Side-chain changes in a minibinder against a PemK/MazF family toxin

The starting design was a 67-residue minibinder modelled against a type II toxin-antitoxin system PemK/MazF family toxin from Saccharibacter.

Target sequence: MMSRSIPTPQAGRVVFFKGHRFIMLARTQTHAALCPIVTAPSVRHRADYALSWWDCFTLGAHDGDVVRCRPIMAPLHLLKAQNLSLSETLLHRLTQRARHEITRQDEETRYRGYQSSSLYG

Starting binder sequence: QNFNLEGYSAKQILRAKRLALSFFRKGRVSPEEAKAFLAKVKEVSSDKAALNFARRFLKLVERRERQ

Folding the sequences together gives this model.
């Protein structure tokens, strides 16, 4: 039996989507939850995660880049997986931050009288 | 902290060195972390430039530990 090491879209992998790099947190059979790697943002977001120097190096990011842990949903067939993966520890931290942000946004949407906000429209 | 430098080009390792130093100057790398990284650099690089970098970086680490 022959196997080949080809990068596939999976949790903990860097993917390319619509001209930008993202961290895949999770996937279903058809879609993935993605957090963007944002280049030195001038406008900060409360869910931004500052990368360590080693993470910047291994992910091909620069000093000042962040992972914005406000996930979007994207179809898997539009993603191009890169051969760059996160440690289990980093993936866990990003996932927890993303879950916290989703919870806060759901509470805020309910509070605003349901202005019909779709995170994955 | 485990820094695996195998498989990276000399240009990539130079970028890792620059990132480590930049973050260290900002107080975002502990002396222990810096020493672990420098040990790995010496392990995969044997030329005089790598030794000079490690020596200069260690001097900065030692100065920080005195403050």
């Amino acid at each position: 039996m022959m196997s080949r090491s080809i990068p596939t879209p999976q949790a903990g992998r860097v993917v390319f989507f619509k001209g930008h790099r993202f961290i895949m947190l999770a996937r279903t059979q058809t879609h993935a939850a993605l957090c963007p790697i944002v280049t030195a943002p001038s406008v900060r977001h409360r869910a931004d995660y500052a990368l360590s120097w080693w993470d910047c190096f291994t992910l091909g990011a620069h000093d000042g880049d962040v992972v914005r842990c406000r996930p979007i949903m994207a179809p898997l067939h539009l993603l191009k997986a890169q051969n760059l993966s996160l440690s289990e520890t980093l993936l866990h931290r990003l996932t927890q931050r993303a879950r916290h942000e989703i919870t806060r946004q759901d509470e805020e949407t309910r509070y605003r009288g349901y202005q019909s906000s779709s995170l994955y429209g | 902290q485990n820094f695996n430098l195998e498989g990276y080009s000399a240009k990539q390792i130079l970028r890792a060195k620059r990132l480590a130093l930049s973050f260290f100057r900002k107080g975002r790398v502990s002396p222990e972390e810096a020493k672990a990284f420098l040990a790995k650099v010496k392990e995969v690089s044997s030329d005089k430039a790598a030794l000079n970098f490690a020596r200069r970086f260690l001097k900065l680490v030692e100065r920080r530990e005195r403050q």

The binder sat against a helical stretch of the target bearing Trp53, Trp54 and Phe57. Binder residues Phe3, Ala20, Phe23, Val29, Glu33 and Phe37 surrounded Trp53, while Phe3 and Leu5 met Trp54, and Tyr8, Gln12, Ala16 and Leu19 covered Phe57. The binder's Lys26 and Arg28 made polar contacts with flanking target loops.

All structures and outcomes here were computed, and none was measured experimentally. Each design was made by changing the incumbent, the best binder so far, and was compared with it.

Design 1. Leu5Phe changed a binder loop residue that rested against target Trp54. The design ranked far below the incumbent. It could not be placed reliably on the target, perhaps because a rigid ring fitted poorly in the space leucine had occupied.

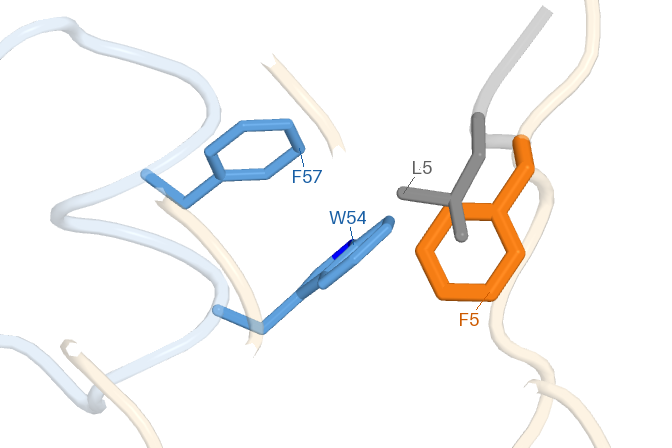
Leu5Phe near target Trp54 and Phe57, with the old side chain gray, the new one orange and target residues blue. Throughout, dashed lines are the polar contacts of just the one model drawn; the description keeps to bonds found in a majority of the models.

Design 2. Lys26Thr/Arg28Phe replaced a lysine that formed a salt bridge with target Asp63 and an arginine that hydrogen-bonded to the backbone of target Leu51. The calculation strongly disfavored the pair and gave no dependable binding geometry. Removing positive charge near Asp63 may have hurt, though the effects of the two changes could not be separated.

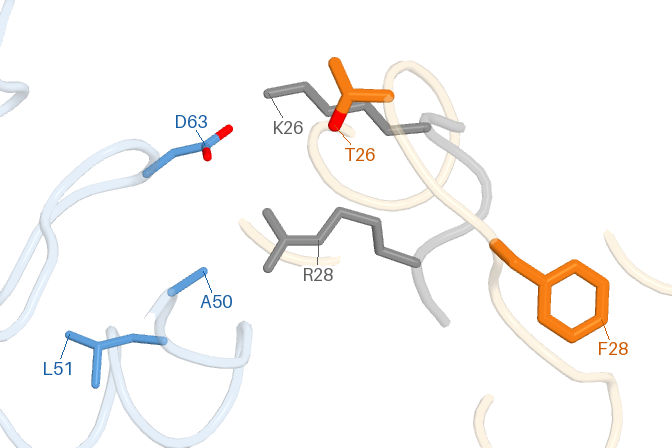
Lys26Thr/Arg28Phe laid onto the earlier pose, with target Ala50, Leu51 and Asp63.

Design 3. Arg28Val altered only the loop arginine that bonded to target Leu51. It ranked far lower, and its contacts were uncertain. The missing hydrogen bond need not have been the cause, since valine is hydrophobic and branches next to the backbone, and either property might have ill suited this loop.

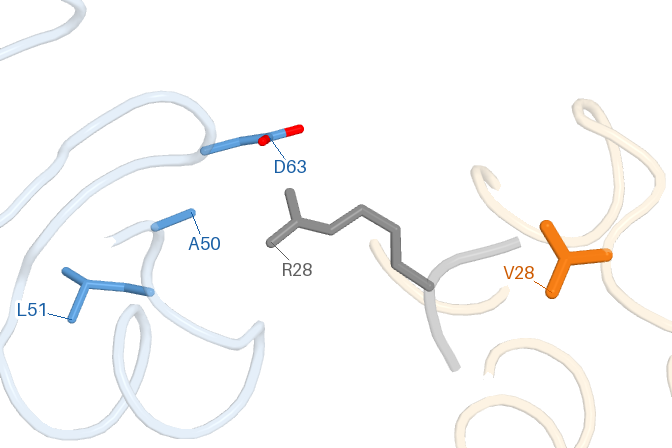
Arg28Val superimposed on the earlier pose, near target Ala50, Leu51 and Asp63.

Design 4. Glu33Tyr/Phe37Tyr changed the binder's second helix, where Glu33 hydrogen-bonded to target Trp53 and Phe37 lay against it. The result was strongly disfavored, with no trustworthy placement. A bulky ring at 33 or an added hydroxyl at 37 could have disturbed the pocket around the tryptophan.

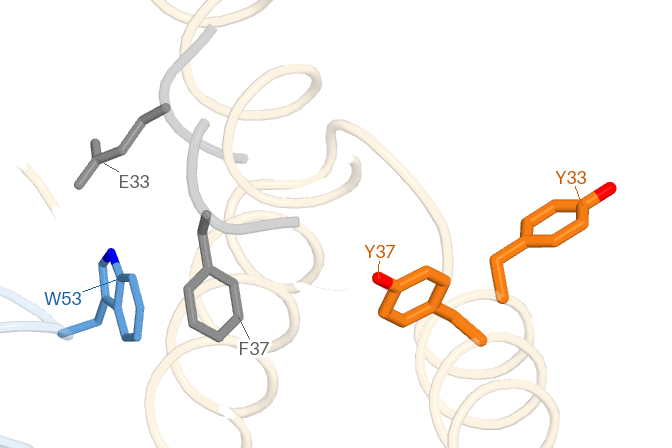
Glu33Tyr/Phe37Tyr around target Trp53, overlaid on the earlier pose.

Design 5. Arg15His replaced a residue of the binder's first helix that only grazed target Gly60. This design ranked far lower, and its position on the target was unresolved. So slight an original contact did not explain the size of the drop.

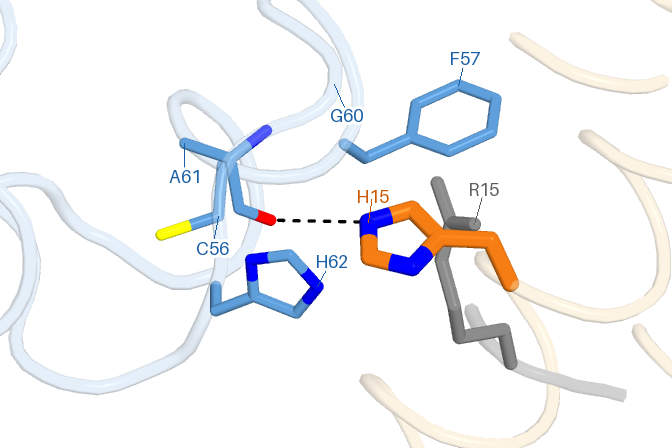
Arg15His beside target Phe57, Gly60 and Ala61.

Design 6. Ala20Asp put a carboxylate in place of a first-helix methyl group that touched target Trp53. The calculation strongly disfavored it, and no reliable complex emerged. Burying a charge costs its interactions with water, and the larger side chain probably also crowded the tryptophan.

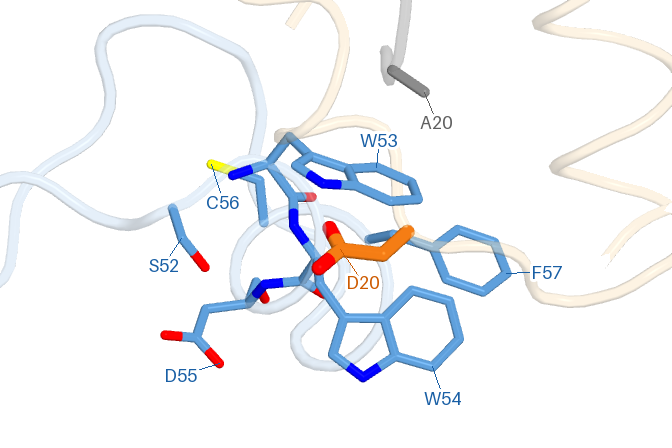
Ala20Asp laid onto the earlier pose, facing target Ser52 through Phe57.

Design 7. Leu19Ile swapped in an isomer where the first helix met target Cys56 and Phe57. It ranked far below the incumbent, without a well-defined binding mode. The two residues are alike in size and hydrophobicity, so the position of the branch likely mattered, either for packing or for the helix itself.

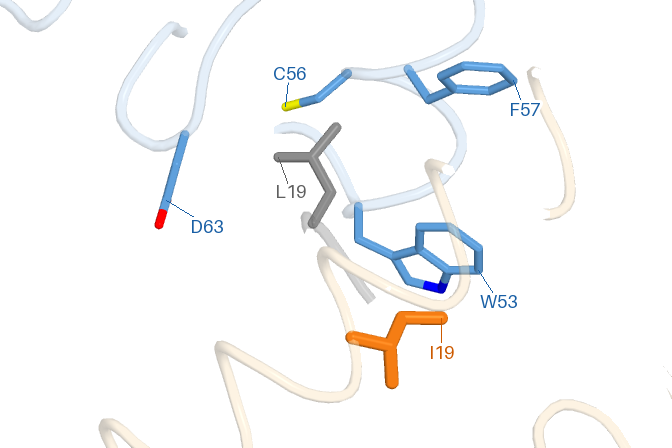
Leu19Ile overlaid on the earlier pose, with target Trp53, Cys56, Phe57 and Asp63.

Design 8. Phe23Tyr added a hydroxyl to a first-helix ring that lay against target Ser52, Trp53 and Asp63. The design ranked higher and became the incumbent. Tyr23 kept those contacts and hydrogen-bonded to the backbone of target Gly64, while binder Leu19 gained contact with target Trp53 and Asp63. The hydroxyl probably anchored the ring to the target loop and helped the helix settle more closely.

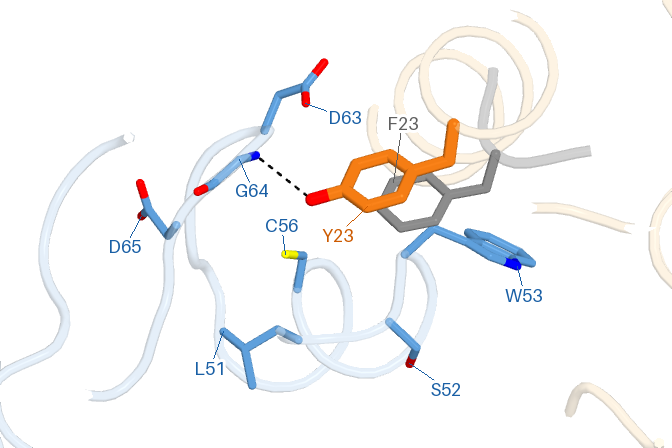
Phe23Tyr among target Ser52, Trp53, Asp63 and Gly64.

Design 9. With Tyr23 carried forward, Tyr8Arg replaced a loop ring that leaned on target Phe57. It was strongly disfavored by the calculation, which could not position the binder with confidence. A flexible, charged side chain was presumably a poor substitute for ring-against-ring packing.

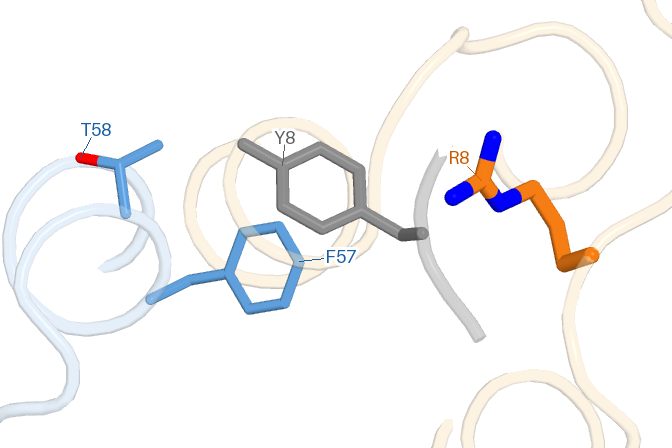
Tyr8Arg superimposed on the earlier pose, beside target Phe57 and Thr58.

Design 10. Tyr8Val put a small hydrophobic residue at the same contact with target Phe57. This too ranked far lower, leaving the interface uncertain. Hydrophobicity alone seemed insufficient, and valine may have been too short to reach the target ring.

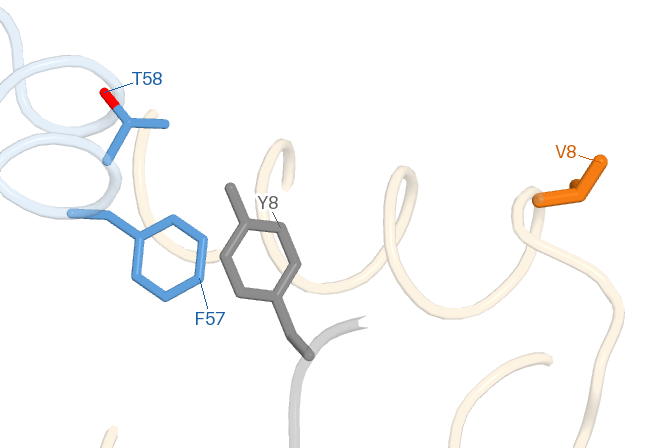
Tyr8Val laid onto the earlier pose, beside target Phe57 and Thr58.

Design 11. Tyr8Phe/Arg15Val removed the hydroxyl from the ring touching target Phe57 and replaced Arg15, which in this incumbent hydrogen-bonded to the backbone of target Ala61. The calculation strongly disfavored the combination and offered no reliable arrangement. Valine's side chain cannot make that bond, a plausible cause, but a role for the Tyr8 hydroxyl could not be excluded.

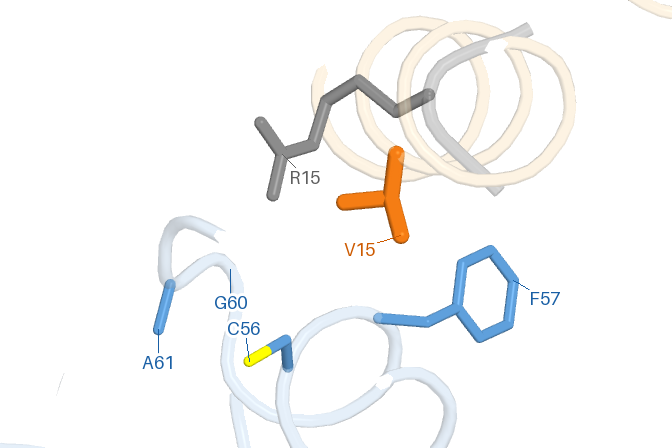
Arg15Val near target Cys56, Phe57, Gly60 and Ala61.

Design 12. Gln12Glu/Arg28Gln changed a first-helix glutamine lying against target Phe57 and the arginine bonded to the backbone of target Leu51. The calculation favored this design, and both changes joined Tyr23 in the new incumbent. Glu12 only brushed Phe57 and Gln28 had no persistent target contact, so the contacts did not explain the gain. Lowering the binder's considerable positive charge may have helped, but neither change could be credited alone. The bond to Leu51 was dispensable in this setting.

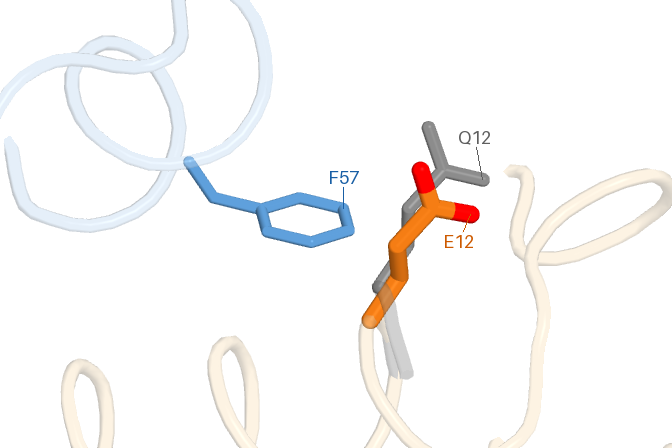
Gln12Glu next to target Phe57.

Design 13. Leu5Tyr replaced the leucine touching target Trp54 in the new incumbent. It ranked far lower, and its placement was unreliable. Together with the phenylalanine result, this suggested that the position had little room for an aromatic ring.

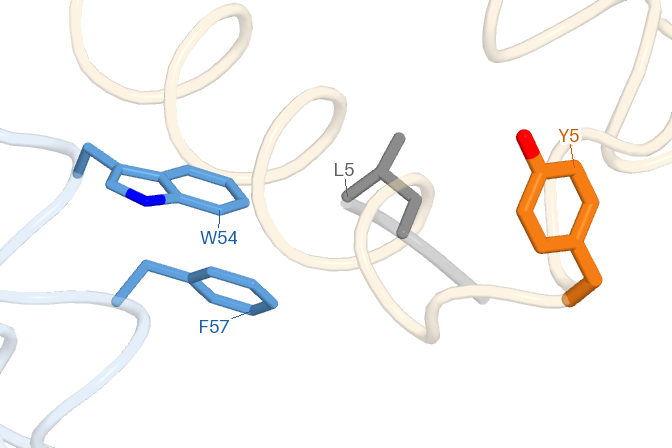
Leu5Tyr overlaid on the earlier pose, with target Trp54 and Phe57.

Design 14. Arg15Glu reversed the charge of a residue that by now lay against target Phe57 and hydrogen-bonded to the backbones of both Phe57 and Ala61. The change was strongly disfavored, and no convincing complex was predicted. Arginine can donate hydrogen bonds to backbone carbonyls, whereas the shorter, negative glutamate would likely have repelled them.

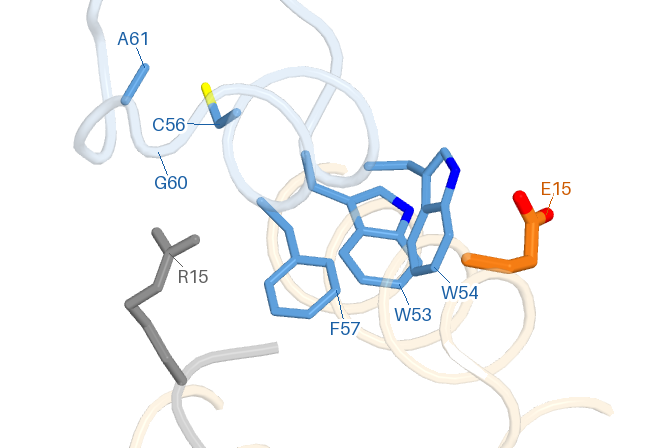
Arg15Glu laid onto the earlier pose, near target Phe57, Gly60 and Ala61.

Design 15. Asn2Ser/Val29Ile changed two loop residues, the first lacking any lasting target contact and the second touching target Trp53. The design ranked far below the incumbent. Ser2 remained unengaged and Ile29 still met Trp53, but binder Leu19 lost its contact with that tryptophan. The bulkier isoleucine may have shifted the packing, although an effect of Ser2 remained possible.

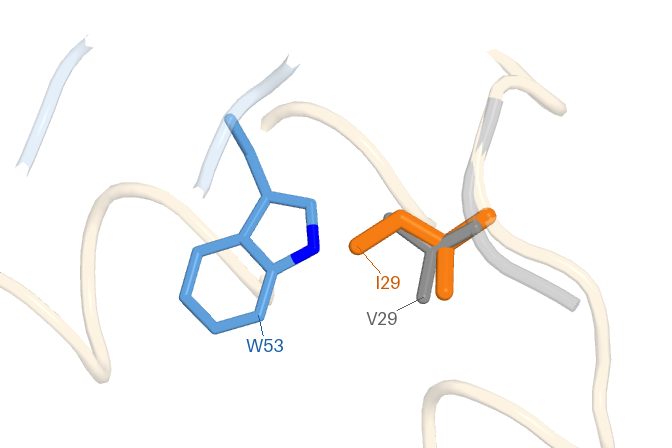
Val29Ile beside target Trp53.

Design 16. Lys26Arg/Glu33Gln altered the residues that made the salt bridge to target Asp63 and the hydrogen bond to target Trp53. The calculation strongly disfavored the pair and left the new contacts undetermined. Arginine presents its charge in a different geometry and glutamine is a weaker acceptor than glutamate, so either could have been responsible.

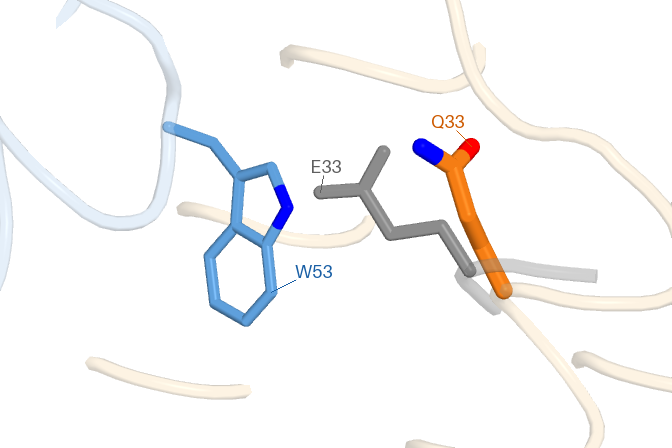
Glu33Gln superimposed on the earlier pose, next to target Trp53.

Design 17. Leu5Ala/Arg15Tyr shortened the leucine on target Trp54 and replaced the arginine bonded to target Phe57 and Ala61. It ranked far lower, with no dependable placement. Alanine may have left Trp54 uncovered, and tyrosine probably could not reproduce arginine's bonds, but neither change was tested alone.

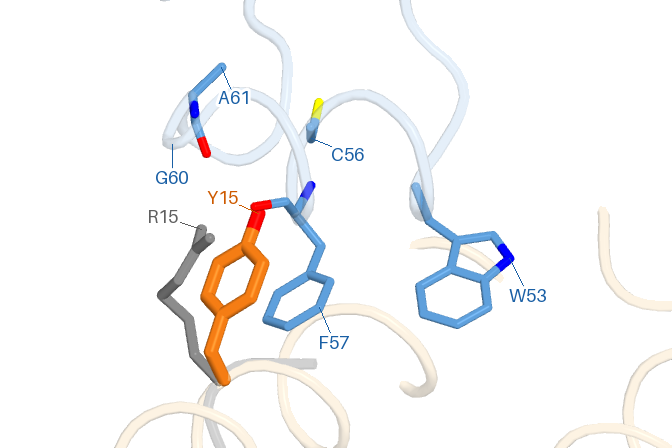
Arg15Tyr overlaid on the earlier pose, near target Phe57, Gly60 and Ala61.

The best overall was design 12, carrying Gln12Glu/Phe23Tyr/Arg28Gln. It ranked far higher than the starting design, and its interface was predicted with confidence.

Final binder sequence: QNFNLEGYSAKEILRAKRLALSYFRKGQVSPEEAKAFLAKVKEVSSDKAALNFARRFLKLVERRERQ

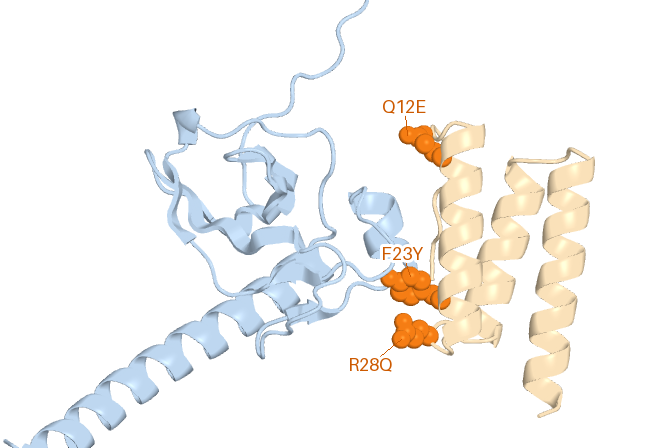
The whole final complex, with the target pale blue, the binder pale orange and side chains that differ from the start as orange spheres.

The predictions favored a closely fitted, mostly hydrophobic surface over the target's Trp53, Trp54 and Phe57. On the binder, that meant leucines at 5 and 19, tyrosine at 8 and a small, uncharged residue at 20. Phe3, Ala16, Val29 and Phe37 completed the surface, though the first two were never varied and the others only alongside a second change.

Around that core, the predictions favored polar groups able to reach the target's backbone and Asp63. Binder Tyr23, which kept its aromatic packing while bonding to target Gly64, was the only gain traced to a single change. The best design also kept a long hydrogen-bond donor in Arg15, used Ser22 and Lys26 to engage target Asp63, and offered Glu33 as an acceptor to target Trp53. Glutamate at 12 and glutamine at 28 were favored together despite having little contact with the target.

The calculation argued against rings at binder position 5, arginine or valine at 8, isoleucine at 19, aspartate at 20, hydrophobic residues at 28 and every tested replacement of Arg15. Even conservative changes could rank far lower, so the favored route was to preserve the shapes around the target's aromatic rings and add hydrogen bonding at their edge.